# Side-chain replacements in a nanobody modelled against bacterial polynucleotide kinase

The target is a bacterial polynucleotide kinase, or possibly one domain of it.

Target sequence: MVRKKPTVIFDFDGVINSYVSGWTGADNTPDPPVEGIREAIAQIRHYYRVVVVSSRCYQPGGIEAIRAWLDKYDIAVDDVTDEKPPAKVLVDDRAILFDGNATVLLDKINTFQPWTKRNKSNETGRRIKP

Starting nanobody, numbered sequentially along the chain: QVQLQESGGGLVQAGGSLRLSCAASGRTSGLHIVGWFRQAPGTEREFVAAIFWIVGSTYYADSVKGRFTISIDKAKNTVYLQMNSLKPEDTAVYYCAAASRLGSGYGYEYWGQGTQVTVSS

Backbone model:
């Protein structure tokens, strides 16, 4: 058997696509890339298979629009798909890093903010106060 | 609620410059993003530029990159669009827009009235 690269899943909107116009339909991708993402994905692809999975992929024209957009900006990925593969990790701007403590999940969900809305002081981690 | 007021539009010769201002008032502390959009007659409204309120990252449509600069003065709650090297195809009504939450199922919630920019050849 041939050994294959481990897979990393990337969301599209808010990770690869800047999404600065908001939602304009699954088949319409008018926004520029997130700064630095082309170079980051190129570097990551030396070690990992990069697969894009997006809510757009489940809608008519969504996969085709993502592929055309990626080609326009010369961003090479290994697949764009509506099927989430087994993966080492997900890169997603709307995710909770689960630490094994289920009892705090509601609070984490209620206070969640994407990276584009976070205060820089929160980037160093959580502080626990008495 | 947030209210947005554009200013700075007008008539300018091709190659000239204009600076648009968008003054935000109301509950501005929760803003996520401020953007500029434009619409010419008979066309769909198009994205021009945006700045994220907290992180300060900026994004531009390909058609204006290198010519337009978006910036923010948080102390005045004002976002600027500096437009240089203007072309007749930049002629449009320019709208300032803002969102407190941009993402899955959410878009720009607050819109200004628009300001006309006309670039004569």
């Amino acid at each position: 058997m041939v050994r294959k690269k481990p897979t990393v899943i990337f969301d599209f909107d808010g990770v690869i696509n800047s999404y600065v116009s908001g939602w304009t339909g699954a088949d319409n991708t008018p926004d520029p890339p997130v700064e630095g993402i082309r170079e980051a994905i190129a570097q990551i692809r030396h070690y990992y298979r990069v697969v894009v999975v997006s809510s757009r992929c489940y809608q008519p024209g969504g996969i085709e629009a993502i592929r055309a957009w990626l080609d326009k900006y010369d961003i090479a990925v290994d697949d764009v798909t509506d099927e989430k593969p087994p993966a080492k990790v997900l890169v997603d701007d709307r995710a909770i890093l689960f630490d094994g403590n289920a009892t705090v999940l509601l609070d984490k969900i209620n206070t969640f903010q994407p990276w584009t809305k976070r205060n820089k002081s929160n980037e160093t981690g959580r502080r626990i106060k008495p | 609620q947030v209210q947005l007021q554009e200013s700075g539009g007008g008539l300018v010769q091709a190659g000239g410059s204009l600076r648009l201002s968008c003054a935000a008032s109301g509950r501005t502390s929760g803003l996520h993003i401020v953007g500029w959009f434009r619409q010419a007659p008979g066309t769909e409204r198009e994205f021009v530029a945006a700045i994220f309120w907290i992180v300060g990252s900026t994004y531009y449509a390909d058609s204006v990159k290198g010519r337009f600069t978006i910036s923010i003065d948080k102390a005045k709650n004002t976002v600027y669009l500096q437009m240089n090297s203007l072309k007749p195809e930049d002629t449009a009504v320019y709208y300032c827009a803002a969102a407190s939450r941009l993402g899955s199922g959410y878009g720009y919630e607050y819109w200004g009235q628009g300001t006309q920019v006309t670039v004569s050849s």

All structures and outcomes here come from computation, and none has been checked by experiment.

## CDR3 and CDR2 near the target's Tyr19 and Val20

The first mutant has glycine in place of the nanobody's Ser104, and predicted affinity rises. The serine in CDR3 only grazes the target's Tyr19 and Arg94, and the glycine keeps just a faint contact with Arg94. No new interaction explains the gain, though glycine's backbone freedom may let the loop settle more comfortably. This mutant becomes the working design.

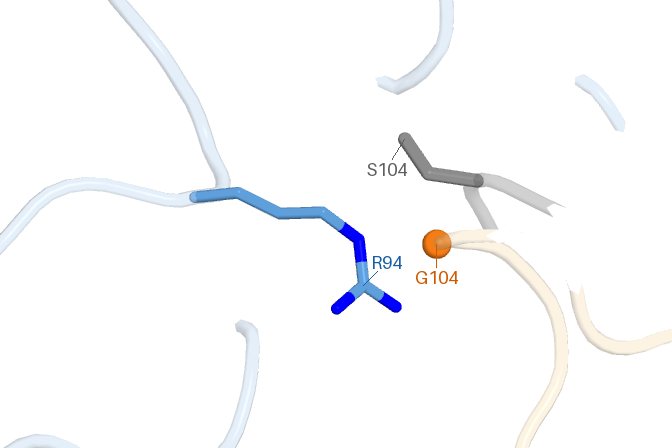
Glycine in place of Ser104 near Arg94, with the old side chain gray, the new one orange and target residues blue. Here and below, any dashes link polar atoms that lie close in one sampled model; the description keeps to bonds found in a majority of the models.

Isoleucine in place of Tyr59 in CDR2 is predicted to destabilize the complex severely. The tyrosine lies against the target's Ser18, Val20, Pro32 and Val34 and hydrogen-bonds to the backbone of Glu35. With isoleucine, the nanobody cannot be placed reliably. A shorter aliphatic side chain probably cannot cover that patch, and it has no group to make the hydrogen bond. Tyr59 stays.

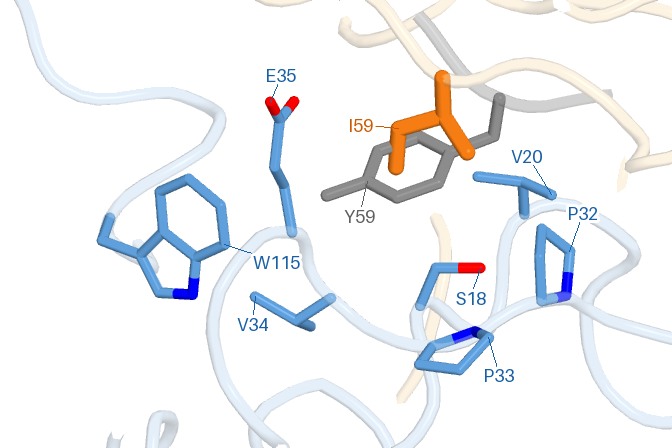
Isoleucine in place of Tyr59, with the target's Ser18, Val20, Pro32, Val34 and Glu35 among the residues drawn.

With isoleucine in place of Tyr108 in CDR3, the mutant ranks far worse than the working design. Tyr108 rests against the target's Val20 and Ser21 and hydrogen-bonds to the Val20 backbone, whereas the mutant's binding position is uncertain. Greasiness alone seems insufficient here, where the tyrosine supplies both a flat surface and a polar tip.

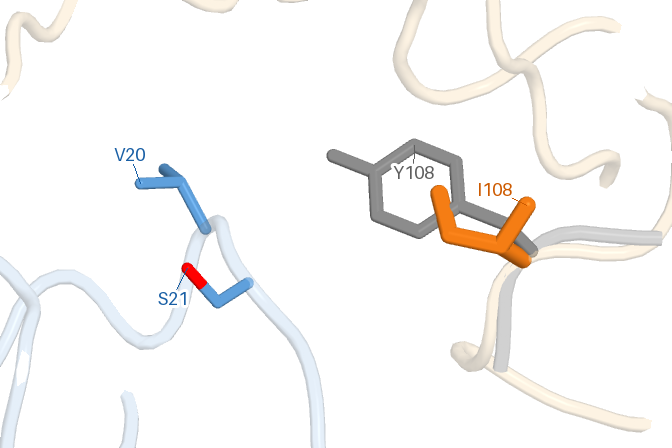
Isoleucine in place of Tyr108, overlaid on the earlier pose beside the target's Val20 and Ser21.

## CDR1 and its neighbours along the target's Thr116 and Lys117

Serine in place of Gly30 leaves predicted affinity about where it was. Either residue at this CDR1 position makes a backbone hydrogen bond to the target's Lys117. A main-chain contact needs no particular side chain, which may be why the serine is tolerated without helping. The working design keeps its glycine.

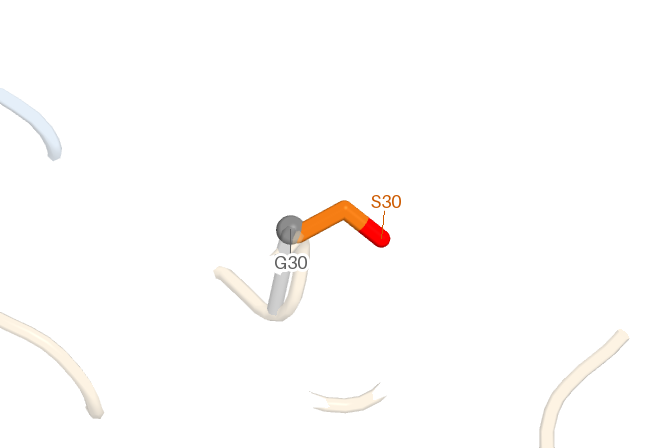
Close-up of serine in place of the nanobody's Gly30.

A mutant with phenylalanine in place of Ile33 is predicted to bind much more weakly. Ile33 sits against the target's Val20, a natural pairing of two branched hydrocarbon side chains, and the mutant has no dependable docked arrangement. Phenylalanine is hydrophobic too, so the likely problem is fitting a larger, rigid ring into that space. The replacement is dropped.

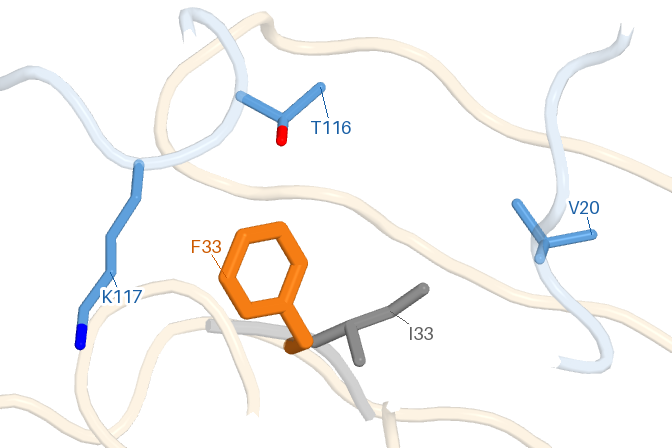
Phenylalanine in place of Ile33, superimposed on the earlier pose with the target's Val20, Thr116 and Lys117.

Glycine in place of Ile54, together with tyrosine in place of Ser100, comes out ahead in the prediction. In the working design, Ile54 in CDR2 only brushes the target from Thr116 to Asn119, and glycine is similarly peripheral, near Arg118, Asn119 and Lys120. In CDR3, Tyr100 keeps the backbone hydrogen bond that the serine makes to the target's Lys117. These contacts do not explain the gain, and neither replacement can be credited separately. Both enter the working design.

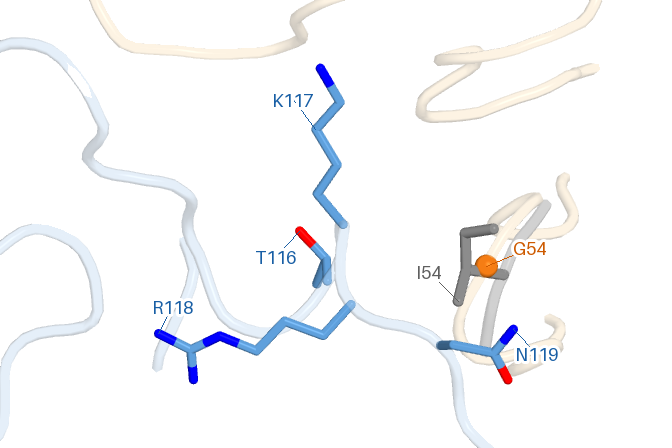
Glycine in place of Ile54, beside the target's Thr116, Lys117, Arg118 and Asn119.

## The CDR2 and CDR3 surfaces around the target's Val20

Predicted affinity falls steeply with aspartate in place of Phe52. This CDR2 ring touches both Val20 and Thr116 of the target, bridging two segments that are far apart in sequence. With aspartate, the model finds no convincing way to dock the nanobody. Losing that broad nonpolar surface is a plausible cause, and a charge next to a valine could add to the cost. Phe52 is retained.

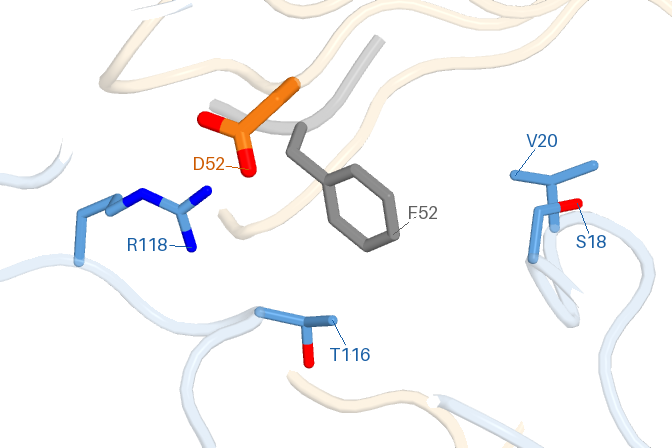
Aspartate in place of Phe52, with the target's Ser18, Val20, Thr116 and Arg118.

Leucine in place of Gly103 comes out behind in the prediction. The glycine in CDR3 has only glancing contact with the target's Tyr19 and Arg94, while leucine gains a backbone hydrogen bond to Tyr19 and leans on Arg94. Elsewhere, however, the nanobody's framework residue Phe37 loses its contact with the target's Ser21. A side chain here may shift the fit enough to outweigh the local gains, so the glycine stays.

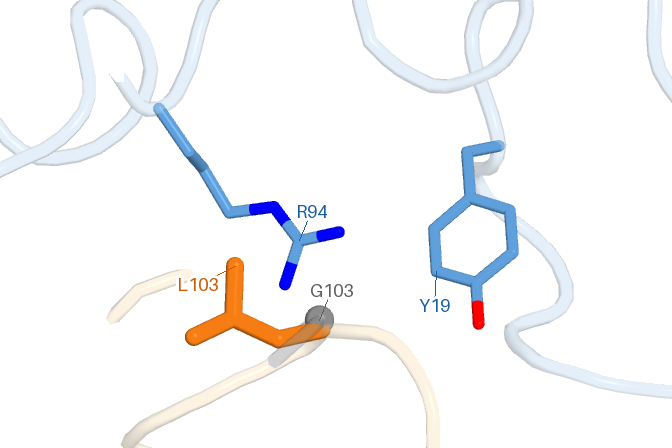
Leucine in place of Gly103, next to the target's Tyr19 and Arg94.

The mutant with valine in place of Gly103 also ranks worse. Valine skims the target's Tyr19 and Arg94 much as glycine does, and the nanobody's Phe37 again parts from the target's Ser21. Two different side chains now bring the same loss elsewhere, which suggests that the loop depends on glycine's small size or flexibility.

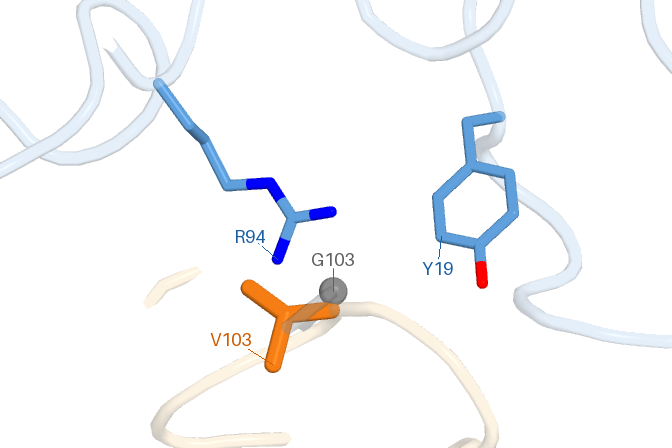
Valine in place of Gly103, next to the target's Tyr19 and Arg94.

Serine in place of Phe52 is predicted to destabilize the complex greatly. Where the ring spans the target's Val20 and Thr116, the serine mutant gives no trustworthy binding geometry. Serine is neutral, so charge alone is unlikely to account for the aspartate result. Both small polar residues remove a large hydrophobic surface, and that is the simpler explanation.

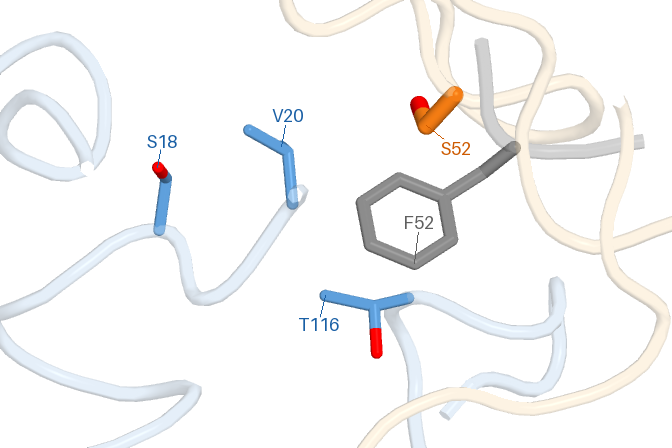
Serine in place of Phe52, with the target's Ser18, Val20 and Thr116.

Combining glutamine in place of Arg101 with tryptophan in place of Tyr108 puts the mutant far behind in the prediction. Arg101 in CDR3 makes only slight contact with the target's Lys117, while Tyr108 engages Val20 and Ser21, and the double mutant cannot be positioned with any certainty. Tryptophan is the more obvious suspect, being bulkier and lacking the hydroxyl, but the arginine could matter for loop shape. Neither replacement is kept.

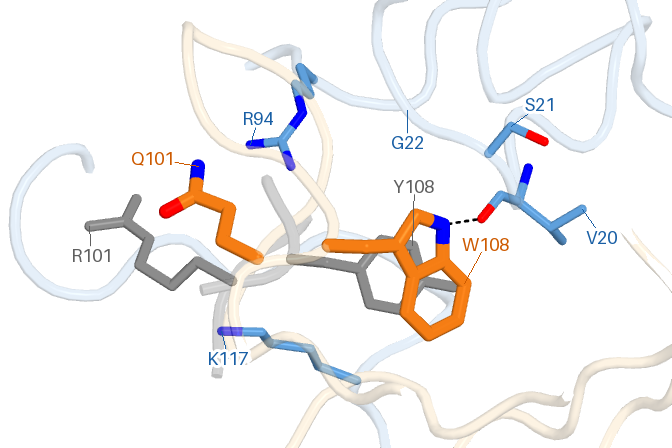
Tryptophan in place of Tyr108 and glutamine in place of Arg101, with the target's Val20, Ser21, Gly22, Arg94 and Lys117.

## CDR1 and CDR2 against the target's Val20 and Thr116

With aspartate in place of Ile33, predicted affinity falls sharply. The isoleucine's nonpolar contact with the target's Val20 gives way to an unresolved binding mode. A carboxylate is costly to take out of water, and a valine side chain offers it no partner. Taken with the phenylalanine mutant, this suggests that the position needs both hydrophobicity and the right shape.

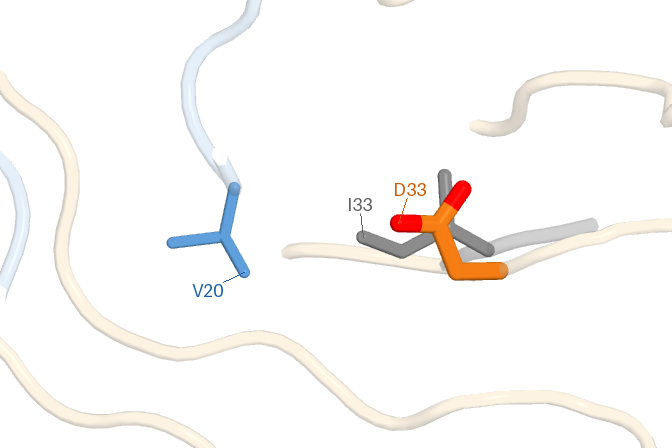
Aspartate in place of Ile33, overlaid on the earlier pose near the target's Val20.

Leucine in place of Ile33, paired with lysine in place of Tyr59, ranks far below the working design. Both original residues touch the target's Val20, with Tyr59 also reaching Ser18, Pro32, Val34 and the Glu35 backbone, and the mutant's placement is unreliable. Flexible, charged lysine looks a poor substitute for a ring on a largely nonpolar patch. Since it could account for the whole loss, this mutant does not show whether leucine alone would be tolerated.

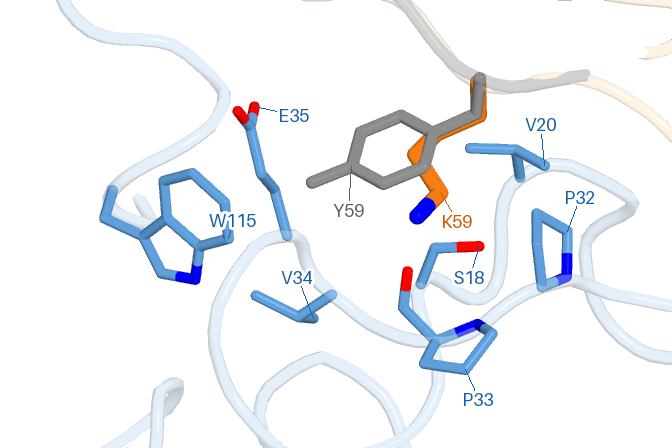
Lysine in place of Tyr59, laid over the earlier pose with target residues including Ser18, Val20, Pro32, Val34 and Glu35.

The nanobody is predicted to bind far more weakly with tyrosine in place of His32. This CDR1 histidine hydrogen-bonds to the target's Thr116 and nestles against Thr116 and Lys117, while the tyrosine mutant yields no credible complex. Both side chains are aromatic, but tyrosine is longer and carries its polar group at the far end, so it probably cannot reproduce the short reach of the imidazole. His32 remains.

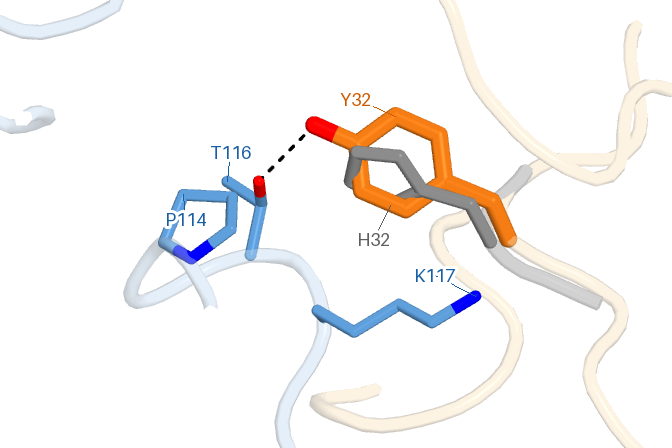
Tyrosine in place of His32, beside the target's Pro114, Thr116 and Lys117.

## CDR3 along the target's Val20, Ser21 and Gly22

Tyrosine in place of Leu102, along with isoleucine in place of Tyr108, is predicted to destabilize the complex heavily. In the working design, Leu102 covers the target's Val20 and Gly22, next to the contacts Tyr108 makes with Val20 and Ser21. The model cannot settle on a position for the mutant. Isoleucine at 108 already causes a large loss by itself, so little can be concluded about tyrosine at 102. Both are discarded.

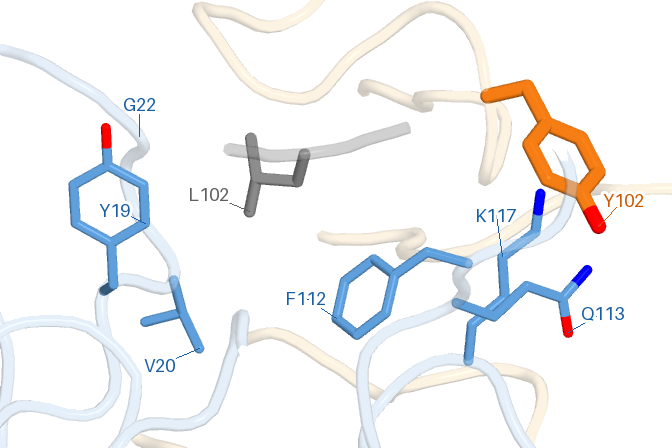
Tyrosine in place of Leu102, superimposed on the earlier pose with target residues including Tyr19, Val20, Gly22 and Lys117.

Histidine in place of Tyr108 brings a large fall in predicted affinity. The tyrosine's hydrogen bond to the target's Val20 backbone and its contact with Ser21 are exchanged for a doubtful docking. Histidine has a ring and can form hydrogen bonds, but it is shorter and more polar. With isoleucine also faring poorly, the site appears to need tyrosine's particular combination of length, ring and hydroxyl.

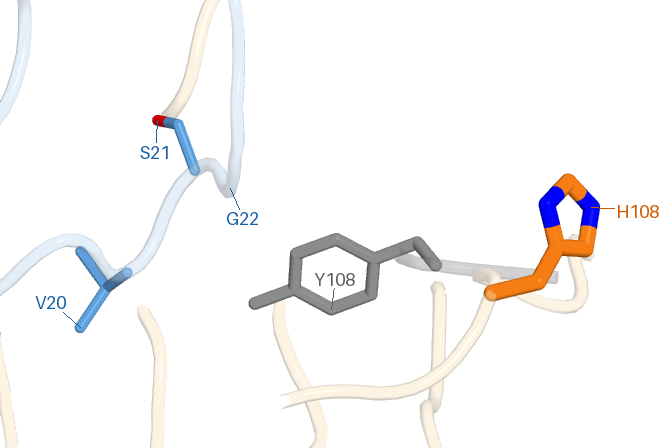
Histidine in place of Tyr108, with the target's Val20, Ser21 and Gly22.

## CDR2 from the target's Trp115 to Glu35

Tyrosine in place of Ser57 is predicted to stabilize the complex. The serine in CDR2 has no consistent contact with the target, whereas the tyrosine reaches Trp115 and rests against it. Tryptophan offers a broad face to another aromatic ring, so the gain likely comes from extending the interface at a position with no contact to give up. Tyr57 joins the working design.

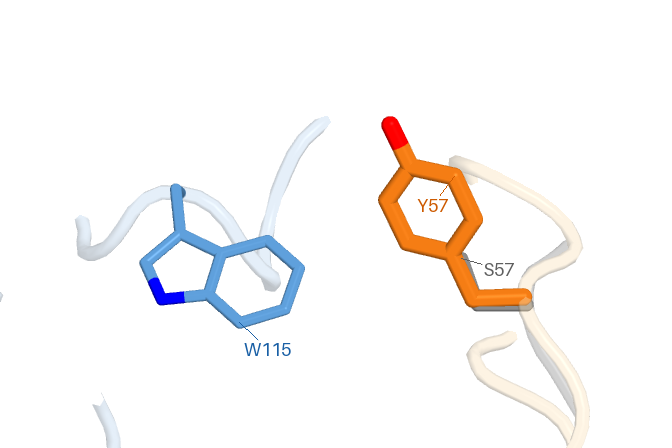
Tyrosine in place of Ser57, beside the target's Trp115.

A mutant with proline in place of Tyr59 ranks much worse. Proline still touches the target's Val20, but the contacts with Ser18, Pro32 and Val34 disappear, as does the hydrogen bond to the Glu35 backbone. The nanobody's Ala50 also loses touch with the target's Val20. Like isoleucine, proline seems too short to do the tyrosine's job, and its constrained backbone may disturb the strand as well. The working design is unchanged.

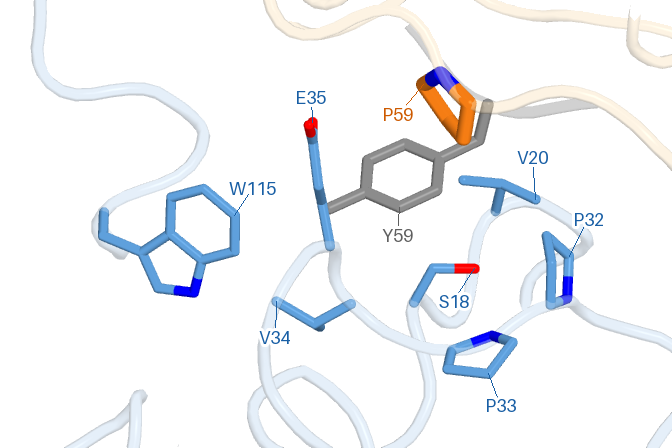
Proline in place of Tyr59, with the target's Ser18, Val20, Pro32, Val34 and Glu35 among the residues drawn.

## The whole interface

The best design overall carries glycine in place of Ile54, tyrosine in place of Ser57, tyrosine in place of Ser100 and glycine in place of Ser104. It is predicted to bind much more tightly than the starting nanobody, and its interface is modelled with confidence.

Final sequence: QVQLQESGGGLVQAGGSLRLSCAASGRTSGLHIVGWFRQAPGTEREFVAAIFWGVGYTYYADSVKGRFTISIDKAKNTVYLQMNSLKPEDTAVYYCAAAYRLGGGYGYEYWGQGTQVTVSS

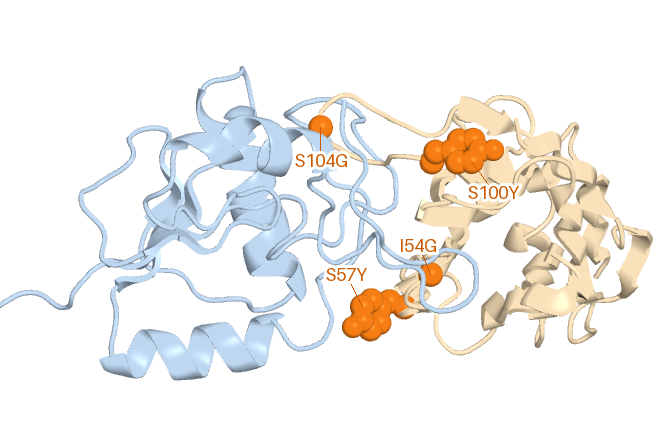
The final complex, with the target pale blue, the nanobody pale orange and side chains that differ from the start as orange spheres.

The predictions favor a binder that surrounds the target's Val20 with well-fitted nonpolar side chains, here Ile33, Phe47, Ala50, Phe52, Tyr59 and Leu102. Among those varied, position 33 does best with a compact branched residue and position 52 with a large hydrophobic ring. Tyrosine is preferred at 59 and 108, where it combines surface contact with a hydrogen bond to the target's backbone, at Glu35 and Val20 respectively.

Around that centre, the predictions favor histidine at 32 for the target's Thr116 and tyrosine at 57 for its Trp115. Glycine suits CDR3 positions 103 and 104, while Gly54 and Tyr100 are supported only as a pair. In the framework, Phe37 meets the target's Ser21, and Asp62 forms a salt bridge with its Lys72 and a hydrogen bond with its Tyr73, though neither position is varied here.

The changes to avoid, by these predictions, are small polar or charged residues against the target's Val20, larger rings at binder positions 32 and 33, branched side chains at 103, and shorter substitutes for Tyr59 or Tyr108. The modelled gains come from leaving that centre intact and adjusting positions at its rim.